# Mutating a minibinder against a Bradyrhizobium DUF3102 domain-containing protein

Target sequence: MTSAEQFNYDQVEPDKAEELRELAGVIRLGVRLLTRTAVEIGRSLTEAKTGLPGRVFLKWCRLEAGFEPRTAQLYMNLAALYERYGEDVYHVPLSAALDLAAPSVDEATCVDILARARRGERLTVEFVKECIRRAKSKAGNPDESVSEGAAAISNMLANEIGIATKMALQKYLGASPGAHDRLFMKSFRERIAKDLRQNSVRVRMPLTHRLPAA

Starting binder, the first reference: MSKKDKKLKEDKELLKEIRKDYKSFGRALKKAVKDSKGDKKIVKILKIGAEEFLDLFSDILDELFGDNEELEEEADEILEEFYEIFDEIFA

Folding the sequences together gives this model.
């Protein structure tokens, strides 16, 4: 499978084609610099975290670096990818590099993508995402693996968290439209709602009377 | 007790319950990974699910406790503890 289709410059005037080639070079350099900069951000965050209590690090991130904890973790994961594979990471567009750096991405996928980058293949975000998706499909149905993970973690959470936590989470899940769009959150939301309905019937109290207003 | 004081006390108790519950979840997750005895498929399934939840955990804590600086600081500690647990389990 080839990484990307080439643009046919014959469909534009020669002077414009020359301009477009030059602009493409500038843009590709800029994309590489974005990924390199993100790696350096992740390395700096990793250094800042070393020797700090977690509470202090998270507050410093928010106030001085401008990052929420999850965003900071994404950049630190990217820096860890760089530490493992070196400068080849710079050839991957930032959005794709962040995806590739996720702990769930297997080593074979990382090695394949970065080997293509080393050979000078132009890597698009869509190509990298497709390689990740294909690797997950080859290891099993990707929807099935995500569904199995969502179910397993949802069941584990439901078994370990109490009623007060479940009620608080149900309020969040009901109030946050973005949470609807994730398969995990659909499974988790349905399980939490089921558990709360069953507990409300058992206690014989209306649900609205069991939690104080937020 | 005023309505404001009652809400703060309830939020502090909720945060304490959330911390306890997520520590219990962390132990259960660690046990599940250990019980898999290196089965890469089971570990991968657990990791994928835990990553999906981790993506939302910060948002959940911010929604519940982001309006009060003291509560937000405690929530941030819980978040960091959870990231550390995740890293230990799936290192």
């Amino acid at each position: 499978m080839t990484s990307a289709e080439q643009f046919n410059y014959d469909q534009v005037e020669p002077d414009k084609a020359e301009e477009l080639r030059e602009l493409a070079g500038v843009i590709r350099l800029g994309v590489r610099l974005l990924t390199r900069t993100a790696v350096e951000i992740g390395r700096s965050l990793t250094e800042a975290k070393t020797g700090l209590p977690g509470r202090v690090f998270l507050k410093w991130c928010r106030l001085e670096a401008g990052f929420e904890p999850r965003t900071a973790q994404l950049y630190m994961n990217l820096a860890a990818l760089y530490e493992r594979y070196g400068e080849d990471v710079y050839h991957v567009p930032l959005s794709a590099a962040l995806d590739l750096a996720a702990p769930s991405v297997d080593e074979a996928t990382c090695v394949d993508i970065l080997a293509r980058a080393r050979r000078g293949e132009r890597l698009t975000v869509e190509f990298v995402k497709e390689c990740i998706r294909r690797a997950k499909s080859k290891a099993g149905n990707p929807d099935e693996s995500v569904s199995e993970g969502a179910a397993a973690i949802s069941n584990m959470l439901a078994n370990e968290i109490g009623i007060a936590t479940k009620m608080a989470l149900q309020k969040y899940l009901g109030a946050s439209p973005g949470a609807h769009d994730r398969l995990f959150m659909k499974s988790f939301r349905e399980r939490i709602a089921k558990d709360l309905r069953q507990n409300s019937v058992r206690v014989r109290m209306p649900l609205t009377h069991r939690l104080p207003a937020a | 007790m005023s309505k404001k004081d009652k809400k703060l006390k309830e939020d502090k108790e909720l945060l304490k319950e959330i911390r306890k519950d997520y520590k219990s979840f962390g132990r259960a997750l660690k046990k599940a990974v250990k019980d898999s005895k290196g089965d890469k498929k089971i570990v991968k399934i657990l990791k994928i699910g835990a990553e999906e939840f981790l993506d939302l955990f910060s948002d959940i804590l911010d929604e519940l406790f982001g309006d009060n600086e003291e509560l937000e600081e405690e929530a941030d500690e819980i978040l960091e503890e959870f990231y550390e647990i995740f890293d230990e389990i799936f290192a």

All structures were computed, and every verdict on binding is a prediction drawn from their interfaces, not a measurement.

## Helices 1 and 2 along target residues 153–172

The first variant was I60F. The binder's Ile60, in helix 2, rested against target Leu169 and Tyr172. Predicted direction for binding: upward. Phe60 kept both partners and reached target Ala168, while binder Leu56 gained target His180 and Phe188. The larger ring probably filled this hydrophobic patch better. The variant became the reference.

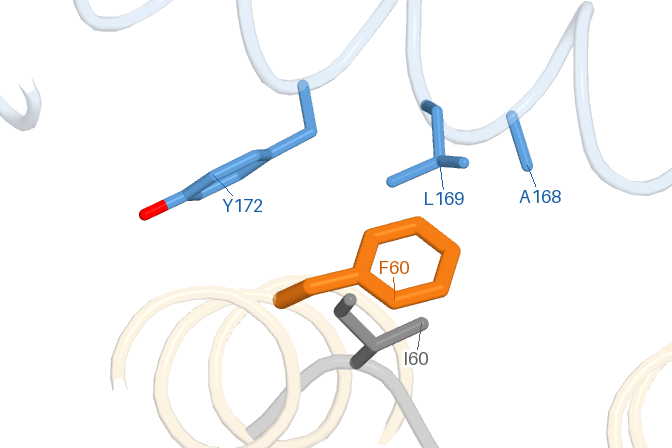
I60F beside target Ala168, Leu169 and Tyr172, with the old side chain gray, the new one orange and target residues blue. These views use one predicted model apiece and draw its polar contacts as dashes; some don't hold up in repeat predictions, and the text doesn't count them.

L46Q/F60Y changed binder Leu46, which touched target Ile153, and the newly placed Phe60. With these mutations, binding was likely to be far poorer. No reliable complex emerged. Both put polar groups against nonpolar surface, so either could have been responsible.

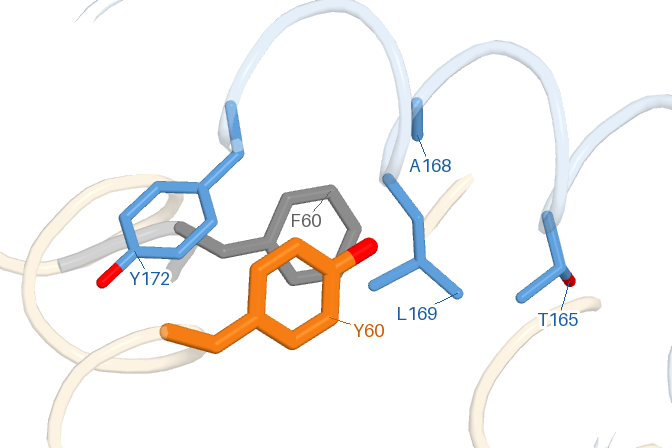
F60Y with target Thr165, Ala168, Leu169 and Tyr172.

D21N altered a helix 1 aspartate that touched target Ile161 and hydrogen-bonded to Thr165 and the Gly162 backbone. On a quick pass, it seemed to hurt predicted binding badly. The binder could not be placed with confidence. Asparagine is nearly the same size but neutral, with a donor replacing an acceptor oxygen, which suggested that the site needed the carboxylate.

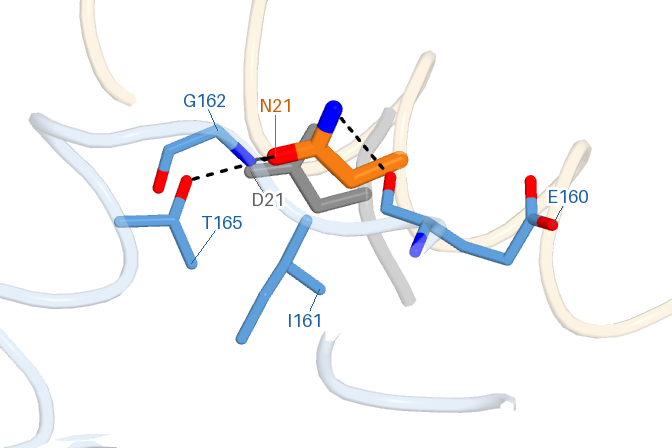
D21N with target Glu160, Ile161, Gly162 and Thr165.

F25V shrank a helix 1 residue lying against target Met156, Leu157 and Glu160. With it in place, the modelled binder appeared to match the reference. Val25 lost Met156 but kept the others, so the ring was apparently dispensable. The reference kept Phe25.

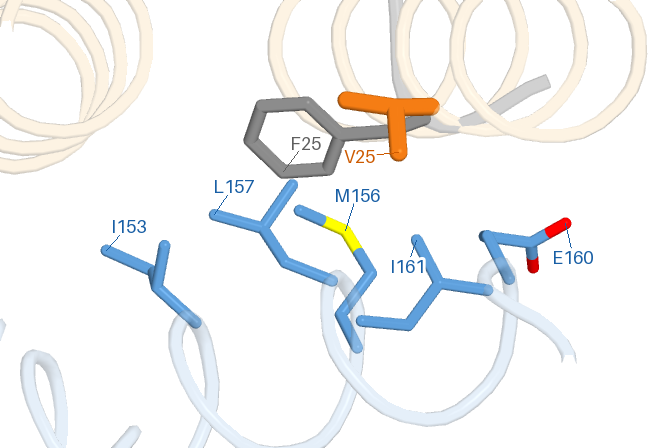
F25V with target Ile153, Met156, Leu157, Glu160 and Ile161.

## Helix 3 and target residues 49–74

In D62E/E80Q, binder Asp62 had no stable partner, while Glu80, in helix 3, formed a salt bridge with target Lys49. This pair was predicted to bind more tightly. Glu62 reached target Arg70, and Gln80 exchanged the bridge for contact with target Leu58. Longer reach at 62 or a neutral group beside the leucine may have helped. Both were carried forward.

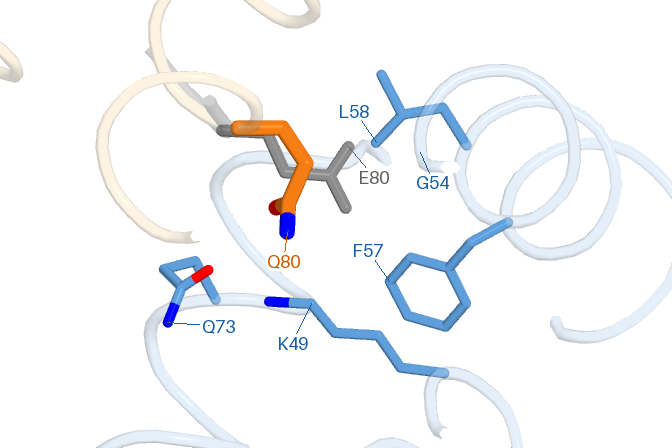
E80Q with target Lys49, Gly54, Phe57, Leu58 and Gln73.

S58Y/E77M replaced binder Ser58, hydrogen-bonded to target Arg70, and Glu77, which touched target Leu58 and made a salt bridge with Arg55. The variant matched the reference in computed binding. Tyr58 bonded to the Arg70 backbone and touched target Leu74, while Met77 lay along target Gly54, Arg55 and Leu58. Binder Glu74 took over the bridge, perhaps offsetting its loss. Neither mutation was kept.

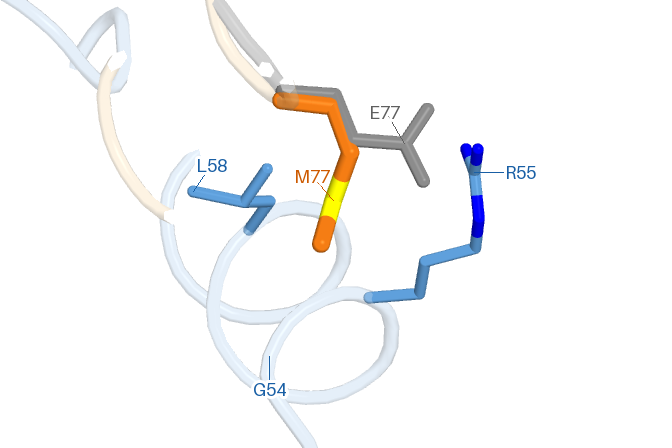
E77M with target Gly54, Arg55 and Leu58.

## Hydrophobic positions and their neighbors

L14W/E77D enlarged binder Leu14, which sat against target Ala164 and Ala168, and shortened Glu77, the partner of target Arg55 and Leu58. Predicted direction for binding: downward. Trp14 left Ala168 and reached target Pro206 and Leu207. Asp77 kept the salt bridge but lost Leu58. Either lost contact may have outweighed the gains.

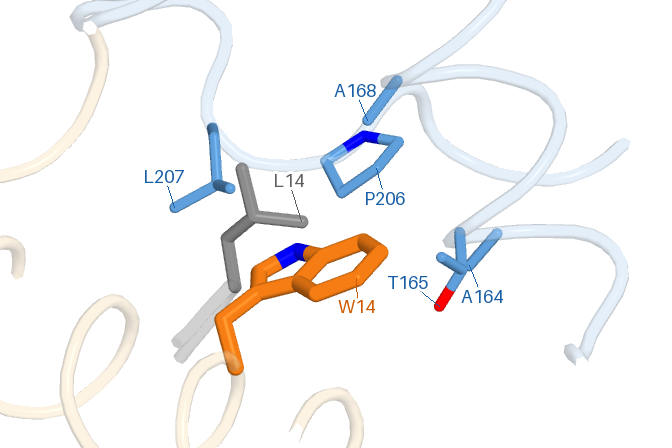
L14W with target Ala164, Thr165, Ala168, Pro206 and Leu207.

E17M/F25P changed binder Glu17, which grazed target Ala164 and Thr165, and Phe25, here against target Ile153, Met156 and Leu157. If both were made, binding was expected to be much poorer. The prediction gave no dependable arrangement. Proline, which disrupts helical hydrogen bonding, was the likelier cause, though Met17 was never tested alone.

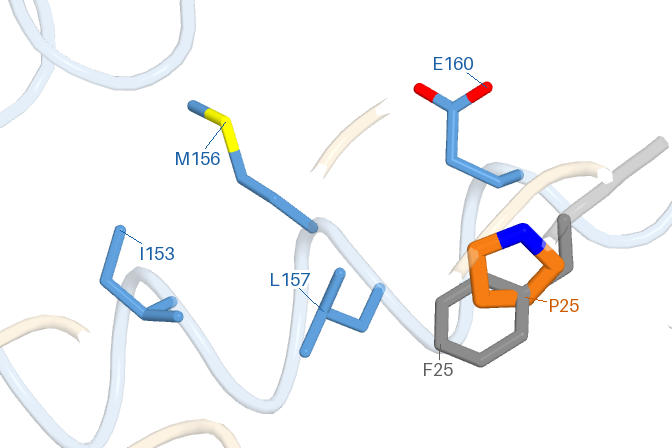
F25P with target Ile153, Met156, Leu157 and Glu160.

F60L removed the binder ring that spanned target Ala168, Leu169 and Tyr172. At first look, it seemed to weaken modelled binding. Leu60 missed Ala168, just as isoleucine had, supporting the idea that the patch needed phenylalanine's reach.

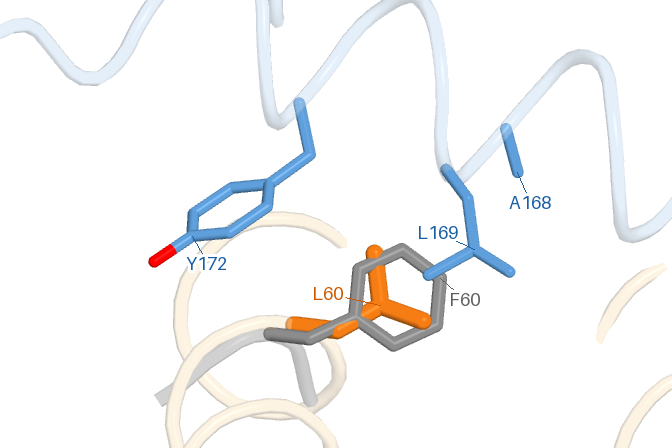
F60L with target Ala168, Leu169 and Tyr172.

L14M/F53L altered binder Leu14, against target Ala164 and Ala168, and Phe53, against target Leu157 and Phe184. With this pair, the binder appeared to underperform the reference in prediction. Both new residues kept those partners, and Leu53 added target Ile153. However, binder Ile18, Glu51 and Leu56 lost contacts with target Thr165, Ser104 and Phe184, respectively, hinting at a poorer overall fit.

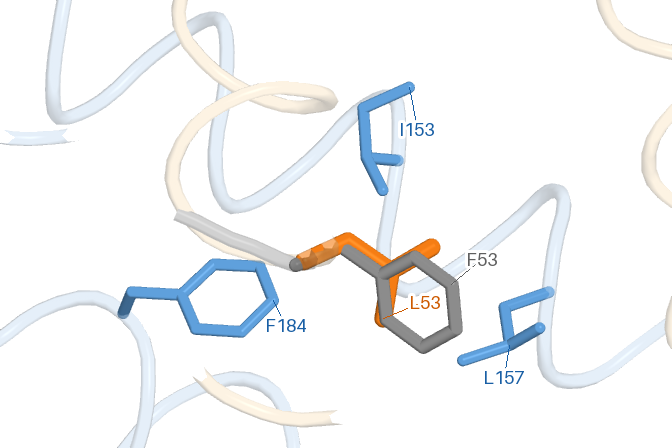
F53L with target Ile153, Leu157 and Phe184.

A32L/E73I changed binder Ala32, which only brushed target Met156, and Glu73, salt-bridged to target Arg62. The variant was predicted to bind more loosely. Leu32 settled against Met156, and Ile73 still touched Arg62 but could not pair with its charge. That loss, or shifts around the bulkier Leu32, could explain the decline.

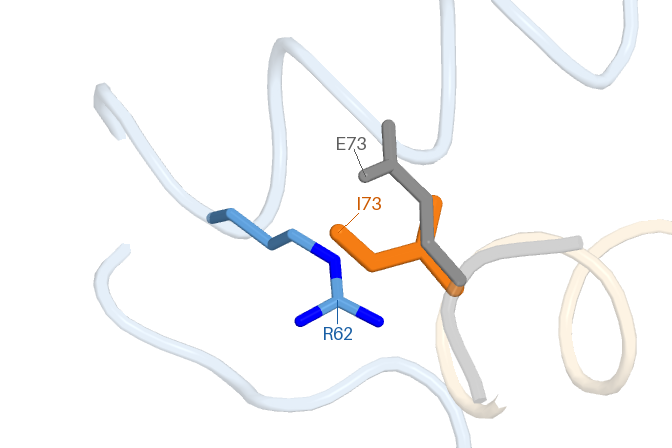
E73I with target Arg62.

A50S/E51D changed binder Ala50, in marginal contact with target Ile153, and Glu51, against target Pro103 and Ser104. This binder equalled the reference in predicted binding. The contacts were unchanged, as suited such conservative swaps, and the reference stayed.

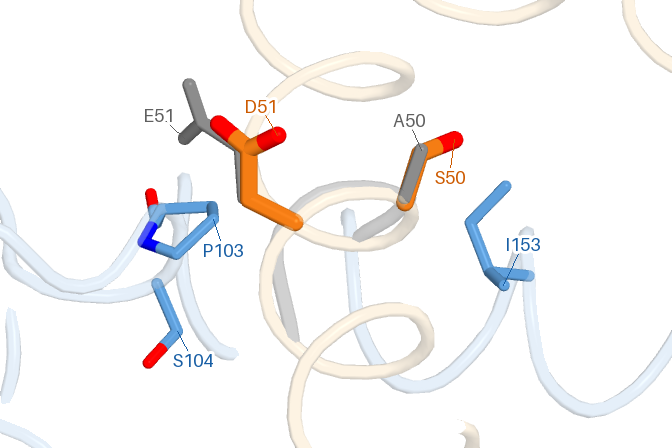
A50S/E51D with target Pro103, Ser104 and Ile153.

F25R put a charge where the binder's ring met target Ile153, Met156 and Leu157. Expected direction for binding: steeply downward. No credible docked structure resulted. Since valine had been tolerated, the likely problem was a long, charged side chain on a hydrophobic surface, more than the missing ring.

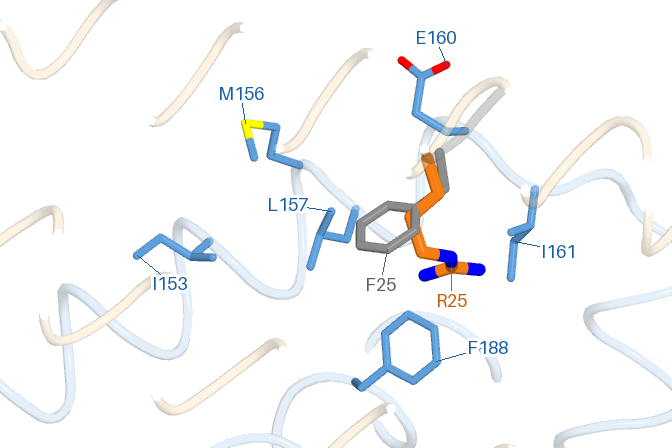
F25R with target Ile153, Met156, Leu157, Glu160, Ile161 and Phe188.

## Target loops and charged edges

K47M/E84D replaced binder Lys47, which had no persistent contact, and Glu84, which skimmed target Lys49 and Gly54. With both made, predicted binding was better. Met47 lay against target Pro103 and Ser104, and Asp84 formed a salt bridge with Lys49. Binder Glu51 also gained hydrogen bonds to Ser104, and Asp55 paired with target Arg70. Nonpolar cover for the loop and the new charge pairs were both plausible contributors. This became the reference.

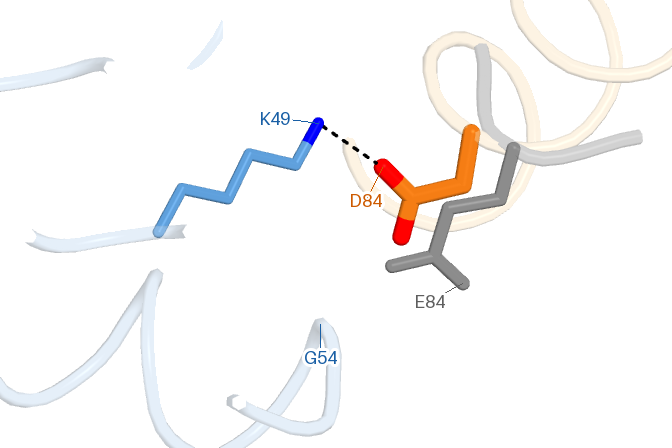
E84D with target Lys49 and Gly54.

E52L/E72D changed binder Glu52, hydrogen-bonded to the backbone of target Leu183 and Phe184, and Glu72, near the like-charged target Glu68. On a quick pass, the pair seemed to hurt computed binding. Leu52 touched target Asp181 and Phe184, and Asp72 had no lasting partner. Leucine's side chain cannot accept hydrogen bonds, which probably cost more than any relief from repulsion.

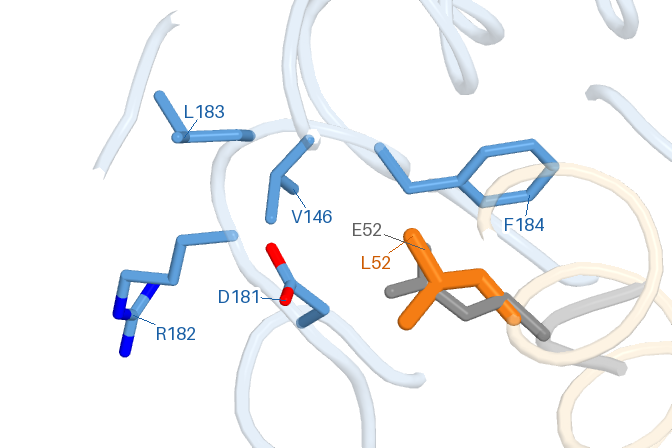
E52L with target Val146, Asp181, Arg182, Leu183 and Phe184.

F25V/E72K revisited binder Phe25, now touching target Ile153, Met156, Leu157 and Glu160, and reversed the charge of Glu72, near target Glu68. With these in place, the binder was predicted to outbind the reference. Val25 retained only Glu160, while Lys72 formed a salt bridge with Glu68. F25V alone had been neutral on an earlier reference, so turning repulsion into attraction was the likelier source of the gain. Both were kept.

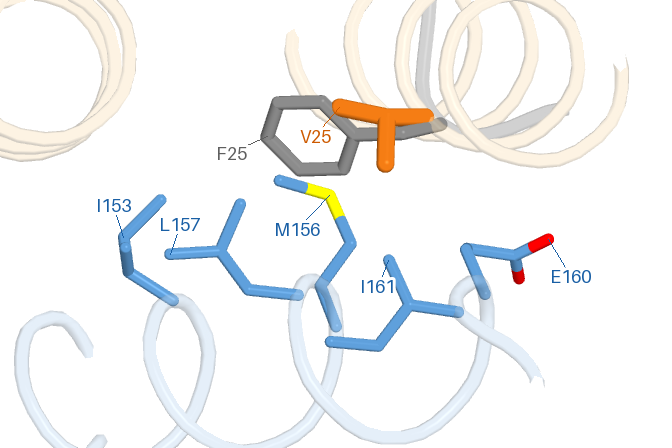
F25V with target Ile153, Met156, Leu157, Glu160 and Ile161.

K44R/I45E changed binder Lys44, hydrogen-bonded to the target Ser104 backbone, and Ile45, against target Val146, Gly149 and Phe184. The variant was expected to bind much like the reference. Arg44 made a salt bridge with target Asp106 and bonded to the Ala135 backbone, while Glu45 only grazed target Gly149 and Ile153. Gains and losses may have cancelled, and the reference stood.

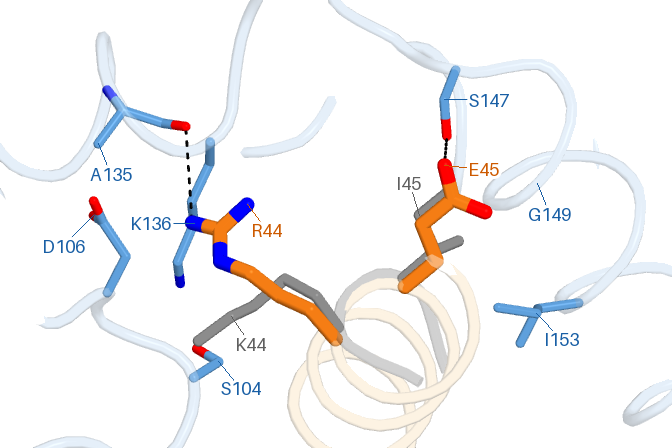
K44R/I45E with target Ser104, Asp106, Ala135, Lys136, Ser147, Gly149 and Ile153.

K44R/L64E again replaced Lys44 at the target Ser104 backbone, along with binder Leu64, which lightly touched target Ala168. This binder also matched the reference in modelled binding. Arg44 kept the backbone bond and paired with target Asp106, while Glu64 found no stable partner. The added bridge brought no evident net benefit, and neither mutation was adopted.

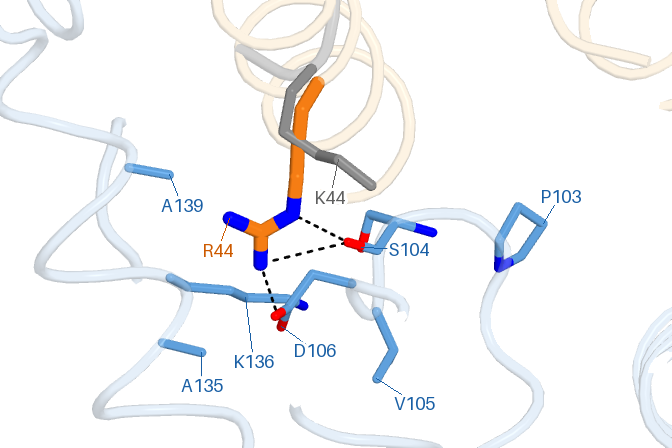
K44R with target Pro103, Ser104, Val105, Asp106, Ala135, Lys136 and Ala139.

## The assembled interface

The best design carried F25V/K47M/I60F/D62E/E72K/E80Q/D84 only where the reference had advanced, with Asp84 arising from E84D. It had a confidently modelled interface and was predicted to bind far better than the start.

Final sequence: MSKKDKKLKEDKELLKEIRKDYKSVGRALKKAVKDSKGDKKIVKILMIGAEEFLDLFSDFLEELFGDNEELKEEADEILQEFYDIFDEIFA

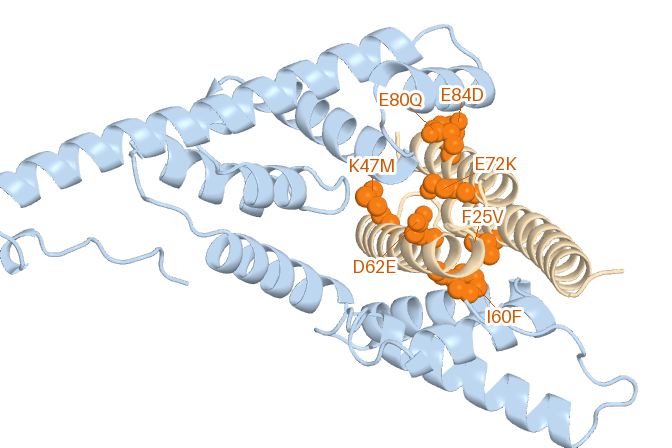
The final complex, with the target pale blue, the binder pale orange and side chains that differ from the start as orange spheres.

The predictions favored a hydrophobic helix 2 face, with binder Phe60 spanning target Ala168, Leu169 and Tyr172, and Phe53 and Leu56 covering nearby nonpolar surface. In helix 1, they favored Asp21 at target Gly162 and Thr165, and a nonpolar residue at 25, where valine sufficed. Evidence from paired mutations also supported retaining binder Leu14, Leu46 and the backbone-bonding Glu52.

Around this core, the favored binder placed Met47 against target Pro103, Gln80 against Leu58, Lys72 opposite Glu68, Asp84 opposite Lys49, and glutamates at 73 and 77 by Arg62 and Arg55. None of these was tested in isolation.

The predictions argued against asparagine at binder position 21, arginine at 25 and smaller aliphatic residues at 60. Less directly, they disfavored proline within helix 1, polar groups in the hydrophobic core, and trading charge pairs or backbone bonds for nonpolar contact without compensation.